Single replacements in a nanobody against a Streptomyces monooxygenase

The starting design is a nanobody (VHH) modelled against a helical surface and the adjoining strand of an antibiotic biosynthesis monooxygenase from an unclassified Streptomyces.

Target sequence: MPVTVVARWVAGEGHGDTIEKLLADITERSLAEPGCLAYSGYRAAGSDLEFVLIEEYADAGALERHQASDHYRDLVLGEVVPLLAERHVGRYTALRAA

Starting design: QVQLQESGGGLVQAGGSLRLSCAASGTLADINLMGWYRQAPGKEREFVATITDGGTIKYADSVKGRFTISRDNAKNTVYLQMNSLKPEDTAVYYCAVILVYDIDDGRLKKYWGQGTQVTVSS

Modelled complex:
Amino acid sequence: MPVTVVARWVAGEGHGDTIEKLLADITERSLAEPGCLAYSGYRAAGSDLEFVLIEEYADAGALERHQASDHYRDLVLGEVVPLLAERHVGRYTALRAA
Amino acid sequence: QVQLQESGGGLVQAGGSLRLSCAASGTLADINLMGWYRQAPGKEREFVATITDGGTIKYADSVKGRFTISRDNAKNTVYLQMNSLKPEDTAVYYCAVILVYDIDDGRLKKYWGQGTQVTVSS
Repeated sequence: MPVTVVARWVAGEGHGDTIEKLLADITERSLAEPGCLAYSGYRAAGSDLEFVLIEEYADAGALERHQASDHYRDLVLGEVVPLLAERHVGRYTALRAA
Repeated sequence: QVQLQESGGGLVQAGGSLRLSCAASGTLADINLMGWYRQAPGKEREFVATITDGGTIKYADSVKGRFTISRDNAKNTVYLQMNSLKPEDTAVYYCAVILVYDIDDGRLKKYWGQGTQVTVSS
């Protein structure tokens, strides 16, 4: 069962550009994972500190492997999280089209 | 819930050293960071140093080469060795624990100590 992840990151003051650069690297490495089906980051039009990530994983195991990856541990946890003011991560299952 | 107990602050002359420690108790998520932030009078709280449960370390540029962070995962304790202290390091230093993927609502949970004053005189 595919798992969709929607994350919202709010950078601390002065860290927006740094987080954008880190997110580019994280995106490239995440898309190289066999079970990562999509990984897209967006910077908010109305705020230079706010980002949204839309991610898709083949199943819950693929998401777990993503969270165990070196780039997640080193870049997301080690570089991004210390500079965030806020972070929310939600897990979703796609709804059927009518 | 996480409770934090800090120690090690004080008054020191420029060029001196201090060692901060902070013990965390309560339930820690498997994925977590421990670290230190500081707040000088009239300024916002700023990042100083963090270390993940896996040992990945980040420093603020202003403290690289002078401060060393470490943690003892068995004791849930984080340390900050502060060497070559400057008057601009004067601030209240806050221990932080950051839990990633809280099971309740998917948000980061940040827990702060009460803060310990570090004063560096010239």

All structures and effects on binding described here come from computer prediction, not laboratory measurement. Numbering is sequential along each chain rather than by an antibody scheme.

The binder's CDR1, CDR2, framework and part of CDR3 surround a hydrophobic patch formed by target Leu77, Val81, Pro82 and Leu83. At its edge, binder Asp53, Thr56 and Lys58 make polar contacts with target Arg73, Asp74 and Glu79, respectively. CDR3 also runs along the target strand, forming backbone hydrogen bonds with Arg87, His88 and Val89. Each design below makes one replacement in the working design, the best so far, and is compared with it.

1. I103G removes the side chain of CDR3 Ile103, which has no steady contact with the target. The replacement is predicted to stabilize the complex and is carried forward. Gly103 makes no steady contact either, and binder Leu108 loses its packing on target Val81, so the contacts do not explain the gain. Glycine may let the loop turn more easily.

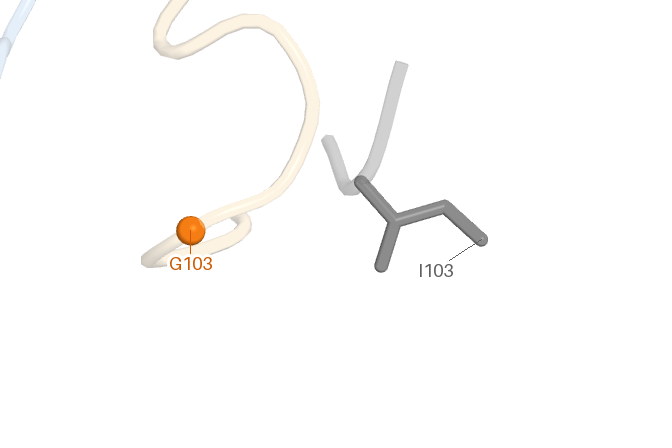
I103G, with the old binder overlaid on the new pose, the old side chain gray and the new residue orange; target residues, blue in the close-ups, are too distant to appear here. Each close-up shows one of several predicted models, with close polar atoms joined by dashes; the text counts only contacts that most of the models share.

2. K110Y replaces CDR3 Lys110, which hydrogen-bonds to the backbone of target Leu84. This design probably binds far more loosely than the working design. Tyr110 only grazes target Val81, and binder Leu108 loses its backbone hydrogen bond with target Arg87. A rigid ring seems unable to stand in for a flexible amine reaching to the target backbone.

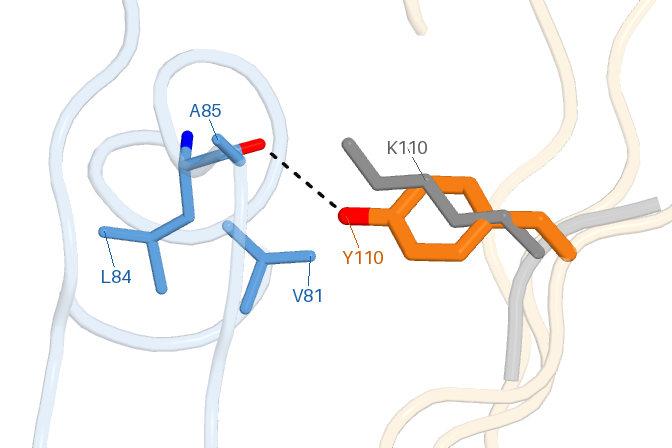
K110Y beside target Val81, Leu84 and Ala85.

3. T50L enlarges CDR2 Thr50, which packs against target Pro82. The binder's predicted hold on the target is much weaker. Leu50 still touches Pro82 and no contact is lost, leaving the cause unclear. The space beside the proline may be too tight for leucine.

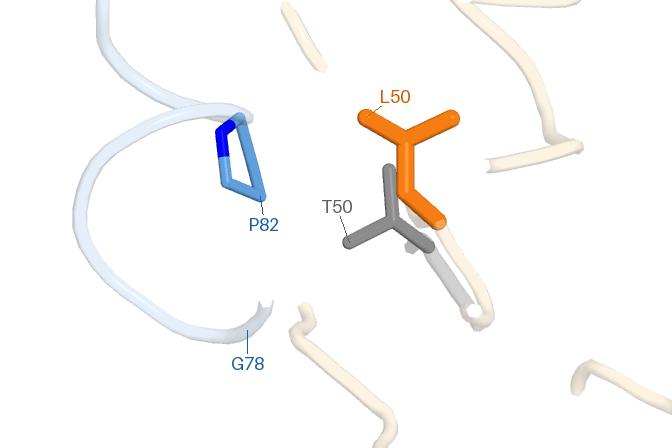
T50L beside target Gly78 and Pro82.

4. L33A shortens CDR1 Leu33, which rests on target Val81 and Pro82. The change sharply decreases predicted affinity. Ala33 has no steady target contact, and binder Thr52 and Lys58 lose their packing on target Leu77 and Pro82, respectively. A methyl group probably leaves a gap over the hydrophobic patch that new polar contacts from binder Asp102 cannot offset.

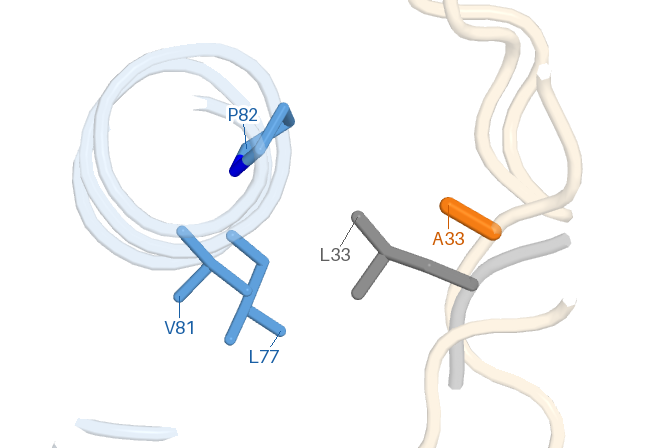
L33A beside target Leu77, Val81 and Pro82.

5. T56S removes a methyl group from CDR2 Thr56, which hydrogen-bonds to target Asp74 and packs against it. With serine in place, predicted binding stays about level, and the working design keeps threonine. Ser56 retains the hydrogen bond without the packing, suggesting that the methyl contributes little.

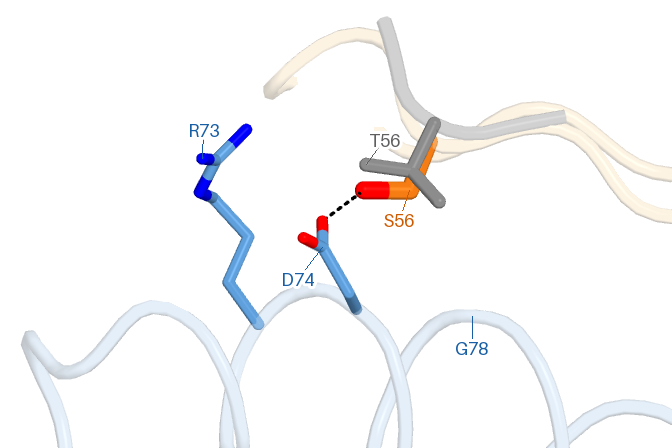
T56S beside target Arg73, Asp74 and Gly78.

6. D102E lengthens CDR3 Asp102, which has no steady target contact in the working design. Carrying glutamate, the binder is probably no stronger or weaker, and the replacement is not kept. Glu102 also finds no steady partner, so the same charge on a longer side chain appears to add nothing.

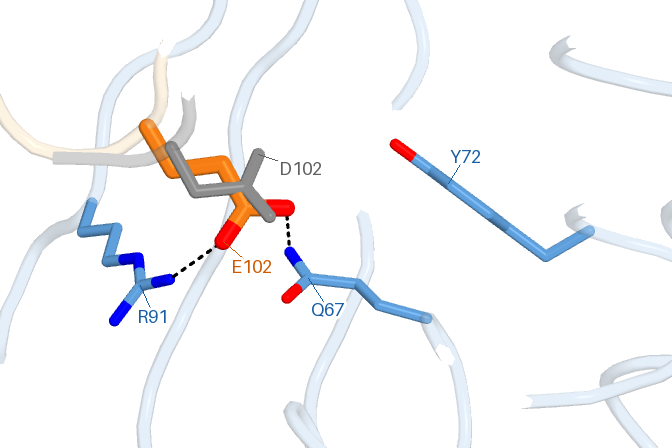
D102E with target Gln67, Tyr72 and Arg91.

7. I98V trims CDR3 Ile98, which packs against target Val81. The replacement is predicted to destabilize the complex greatly. Val98 has only marginal contact with Val81. Although the two side chains have similar chemistry, isoleucine's extra carbon is probably needed to reach the hydrophobic patch.

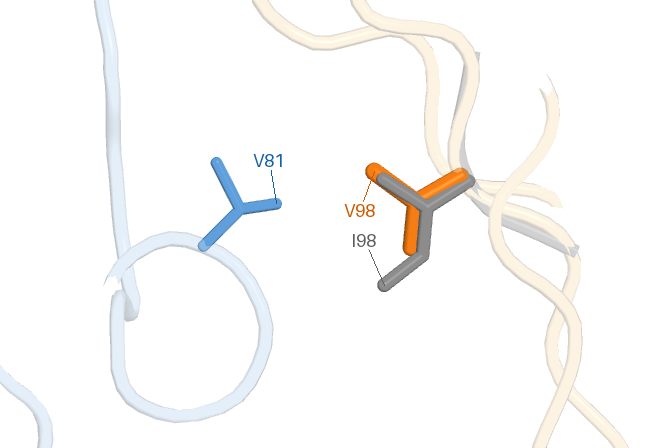
I98V beside target Val81.

8. T52N puts an amide in place of CDR2 Thr52, which lies against target Leu77. Binding is probably far looser than in the working design. Asn52 leaves Leu77 and just brushes target Arg73, while binder Thr56 loses its hydrogen bond to target Asp74. The larger, more polar group may fit poorly against the helix.

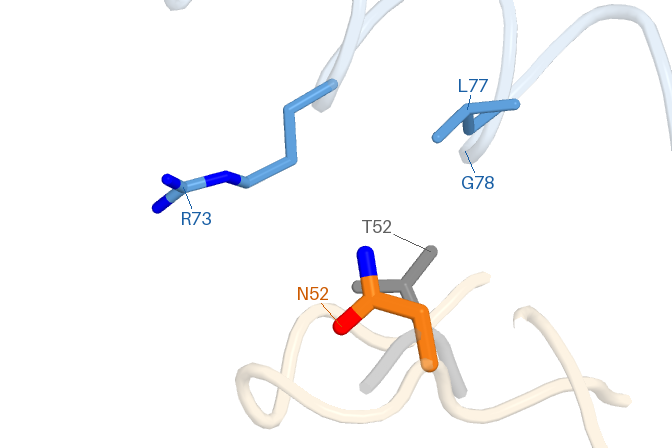
T52N beside target Arg73, Leu77 and Gly78.

9. T52S instead removes the methyl group from the same threonine next to target Leu77. In this design, the modelled hold on the target is essentially unchanged, and threonine stays. Ser52 has no steady contact, Thr56 again loses its hydrogen bond, and binder Leu33 comes off target Val81. Since serine tolerates these losses, asparagine's penalty more likely comes from accommodating its amide.

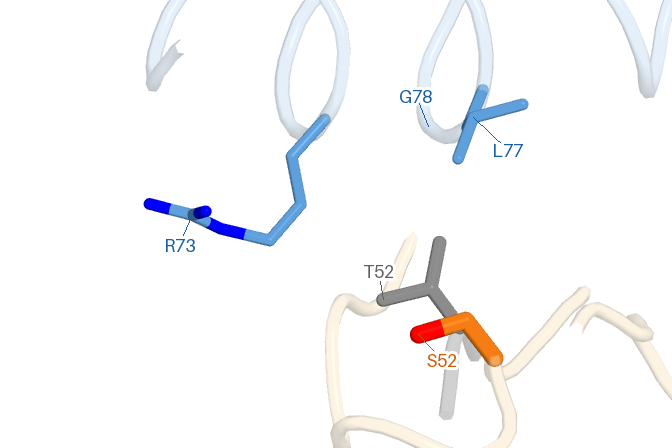
T52S beside target Arg73, Leu77 and Gly78.

10. L108F introduces a ring at CDR3 Leu108, which packs on target Arg87 and shares a backbone hydrogen bond with it. The change does not appreciably alter predicted affinity and is not kept. Phe108 spreads across target Val81, Leu84, Glu86 and Arg87, but the backbone bond disappears. Broader packing may be offset by poorer pairing with the strand.

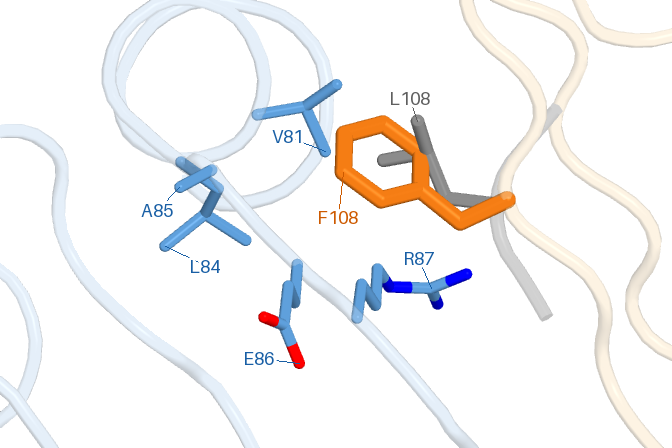
L108F beside target Val81 and the stretch from Leu84 to Arg87.

11. L33Q places a polar side chain where binder Leu33 covers target Val81 and Pro82. With glutamine in place, predicted binding falls. Gln33 keeps both contacts and hydrogen-bonds to the backbone of target Leu77, but binder Thr52 and Val100 lose their packing on that residue. The new bond probably does not repay the cost of placing an amide on a hydrophobic surface.

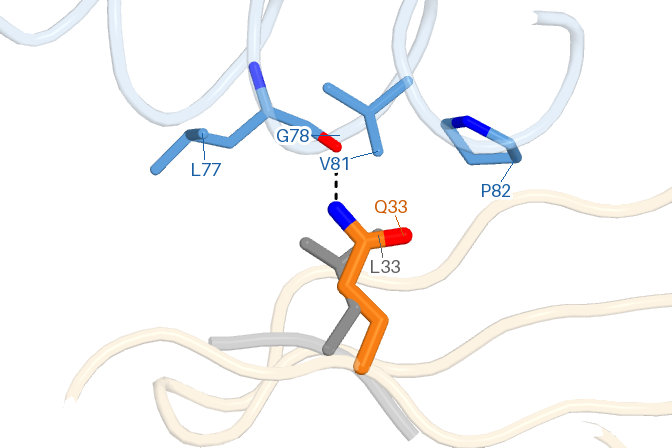
L33Q beside target Leu77, Gly78, Val81 and Pro82.

12. L108M substitutes an unbranched side chain for binder Leu108, the packing and backbone partner of target Arg87. Carrying methionine, the design is probably a stronger binder, and it becomes the working design. Met108 packs on target Leu84, Glu86 and Arg87 while preserving the backbone bond, a combination that plausibly explains its advantage over phenylalanine. Binder Asp102 gains a hydrogen bond to target Tyr72 and a salt bridge with Arg87, although these also appear with L33A, L108F and L33Q and so do not ensure a gain.

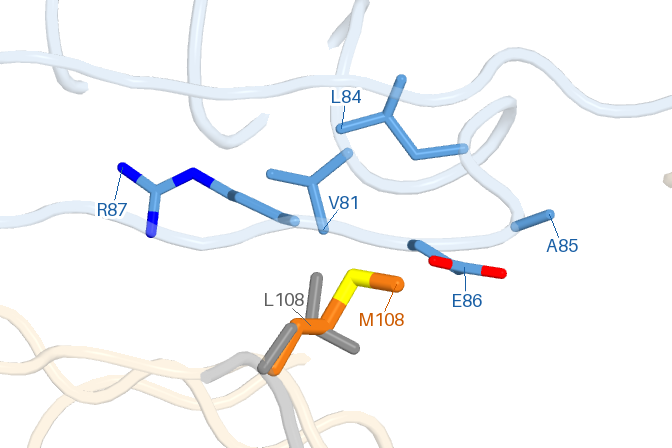
L108M beside target Val81 and the stretch from Leu84 to Arg87.

13. R107G removes the side chain of CDR3 Arg107, which packs on target His88. The computed stability of the complex is about the same, and arginine is retained. The packing is lost, as is binder Asp105's hydrogen bond to His88, but the backbones of binder Gly107 and Tyr101 now bond to target Arg87. These changes may roughly cancel.

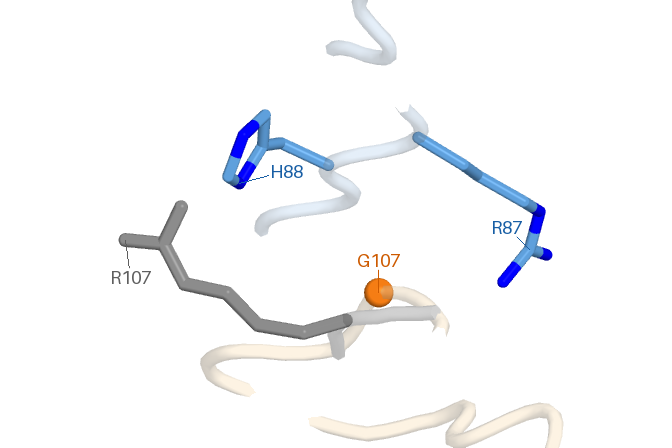
R107G beside target Arg87 and His88.

14. L33M exchanges binder Leu33, on target Val81 and Pro82, for a longer hydrophobic residue. The design is probably looser in its binding than the working design. Met33 keeps both contacts and adds target Leu77, so lost packing does not account for the result. Leucine's compact, branched shape may suit the site better than a flexible chain.

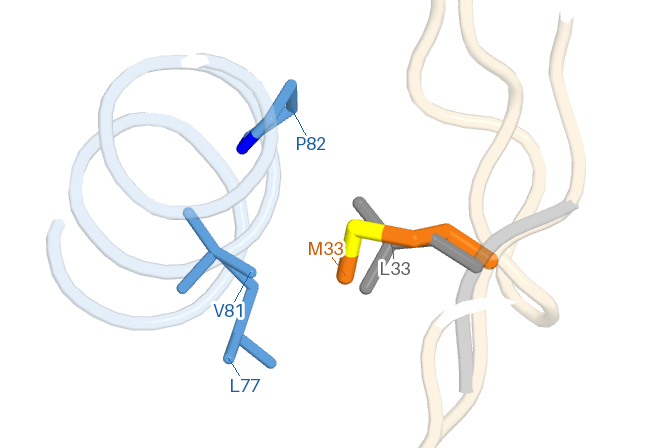
L33M beside target Leu77, Val81 and Pro82.

15. V100I adds a carbon to CDR3 Val100, which packs against target Leu77. The binder's expected hold on the target is about the same, and valine stays. Ile100 reaches target Val81 as well as Leu77, while binder Asp102 loses its bonds to target Tyr72 and Arg87. The added packing may balance those losses.

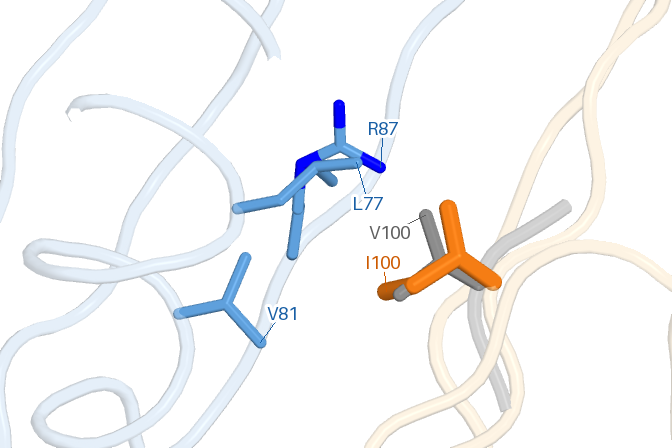
V100I beside target Leu77, Val81 and Arg87.

16. L33W puts a bulky indole in place of binder Leu33, over target Val81 and Pro82. The change greatly decreases predicted affinity. The complex cannot be modelled with confidence, so no new contacts can be assigned. Tryptophan is plausibly too large for this site.

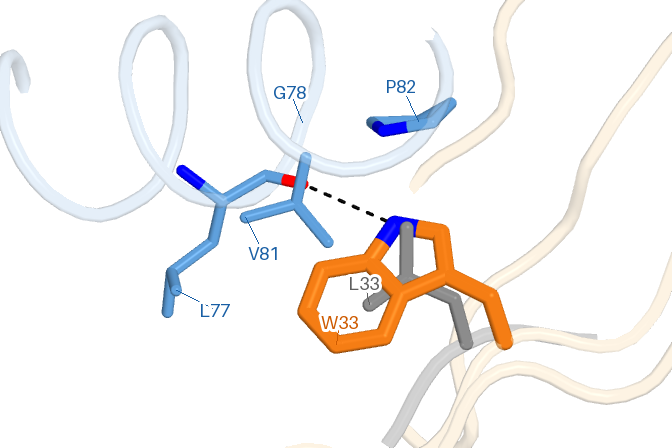
L33W with target Leu77, Gly78, Val81 and Pro82.

The best design overall carries I103G and L108M. It is predicted to bind far better than the starting design, and its interface is modelled with confidence.

Final design: QVQLQESGGGLVQAGGSLRLSCAASGTLADINLMGWYRQAPGKEREFVATITDGGTIKYADSVKGRFTISRDNAKNTVYLQMNSLKPEDTAVYYCAVILVYDGDDGRMKKYWGQGTQVTVSS

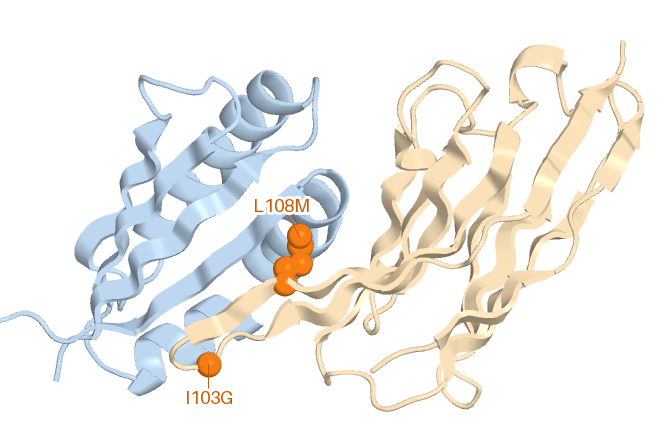
The final complex, with the target pale blue, the binder pale orange and the positions changed from the start shown as orange spheres.

The predictions favor closely fitted side chains over target Leu77, Val81 and Pro82. Binder position 33 prefers leucine to the smaller, polar, longer and aromatic alternatives tried. Position 98 needs the reach of isoleucine, position 50 prefers threonine to leucine, and position 52 accepts threonine or serine but not asparagine. Binder Tyr37, Phe47 and Lys58 also contact this helical surface, though none is varied here.

Along the target strand, the predictions favor a CDR3 that keeps its backbone bonds with Arg87, Val89 and Arg91, with glycine at binder position 103, methionine at 108 and lysine at 110 reaching the backbone of target Leu84. In the final model, binder Asp102 and Asp104 complement the positive charges of target Arg87 and Arg91, respectively. Positions 56, 100, 102 and 107 tolerate the replacements tried, without benefit. The changes to avoid are those likely to hollow out or crowd the hydrophobic patch, place an amide against it, or give up the bond from Lys110.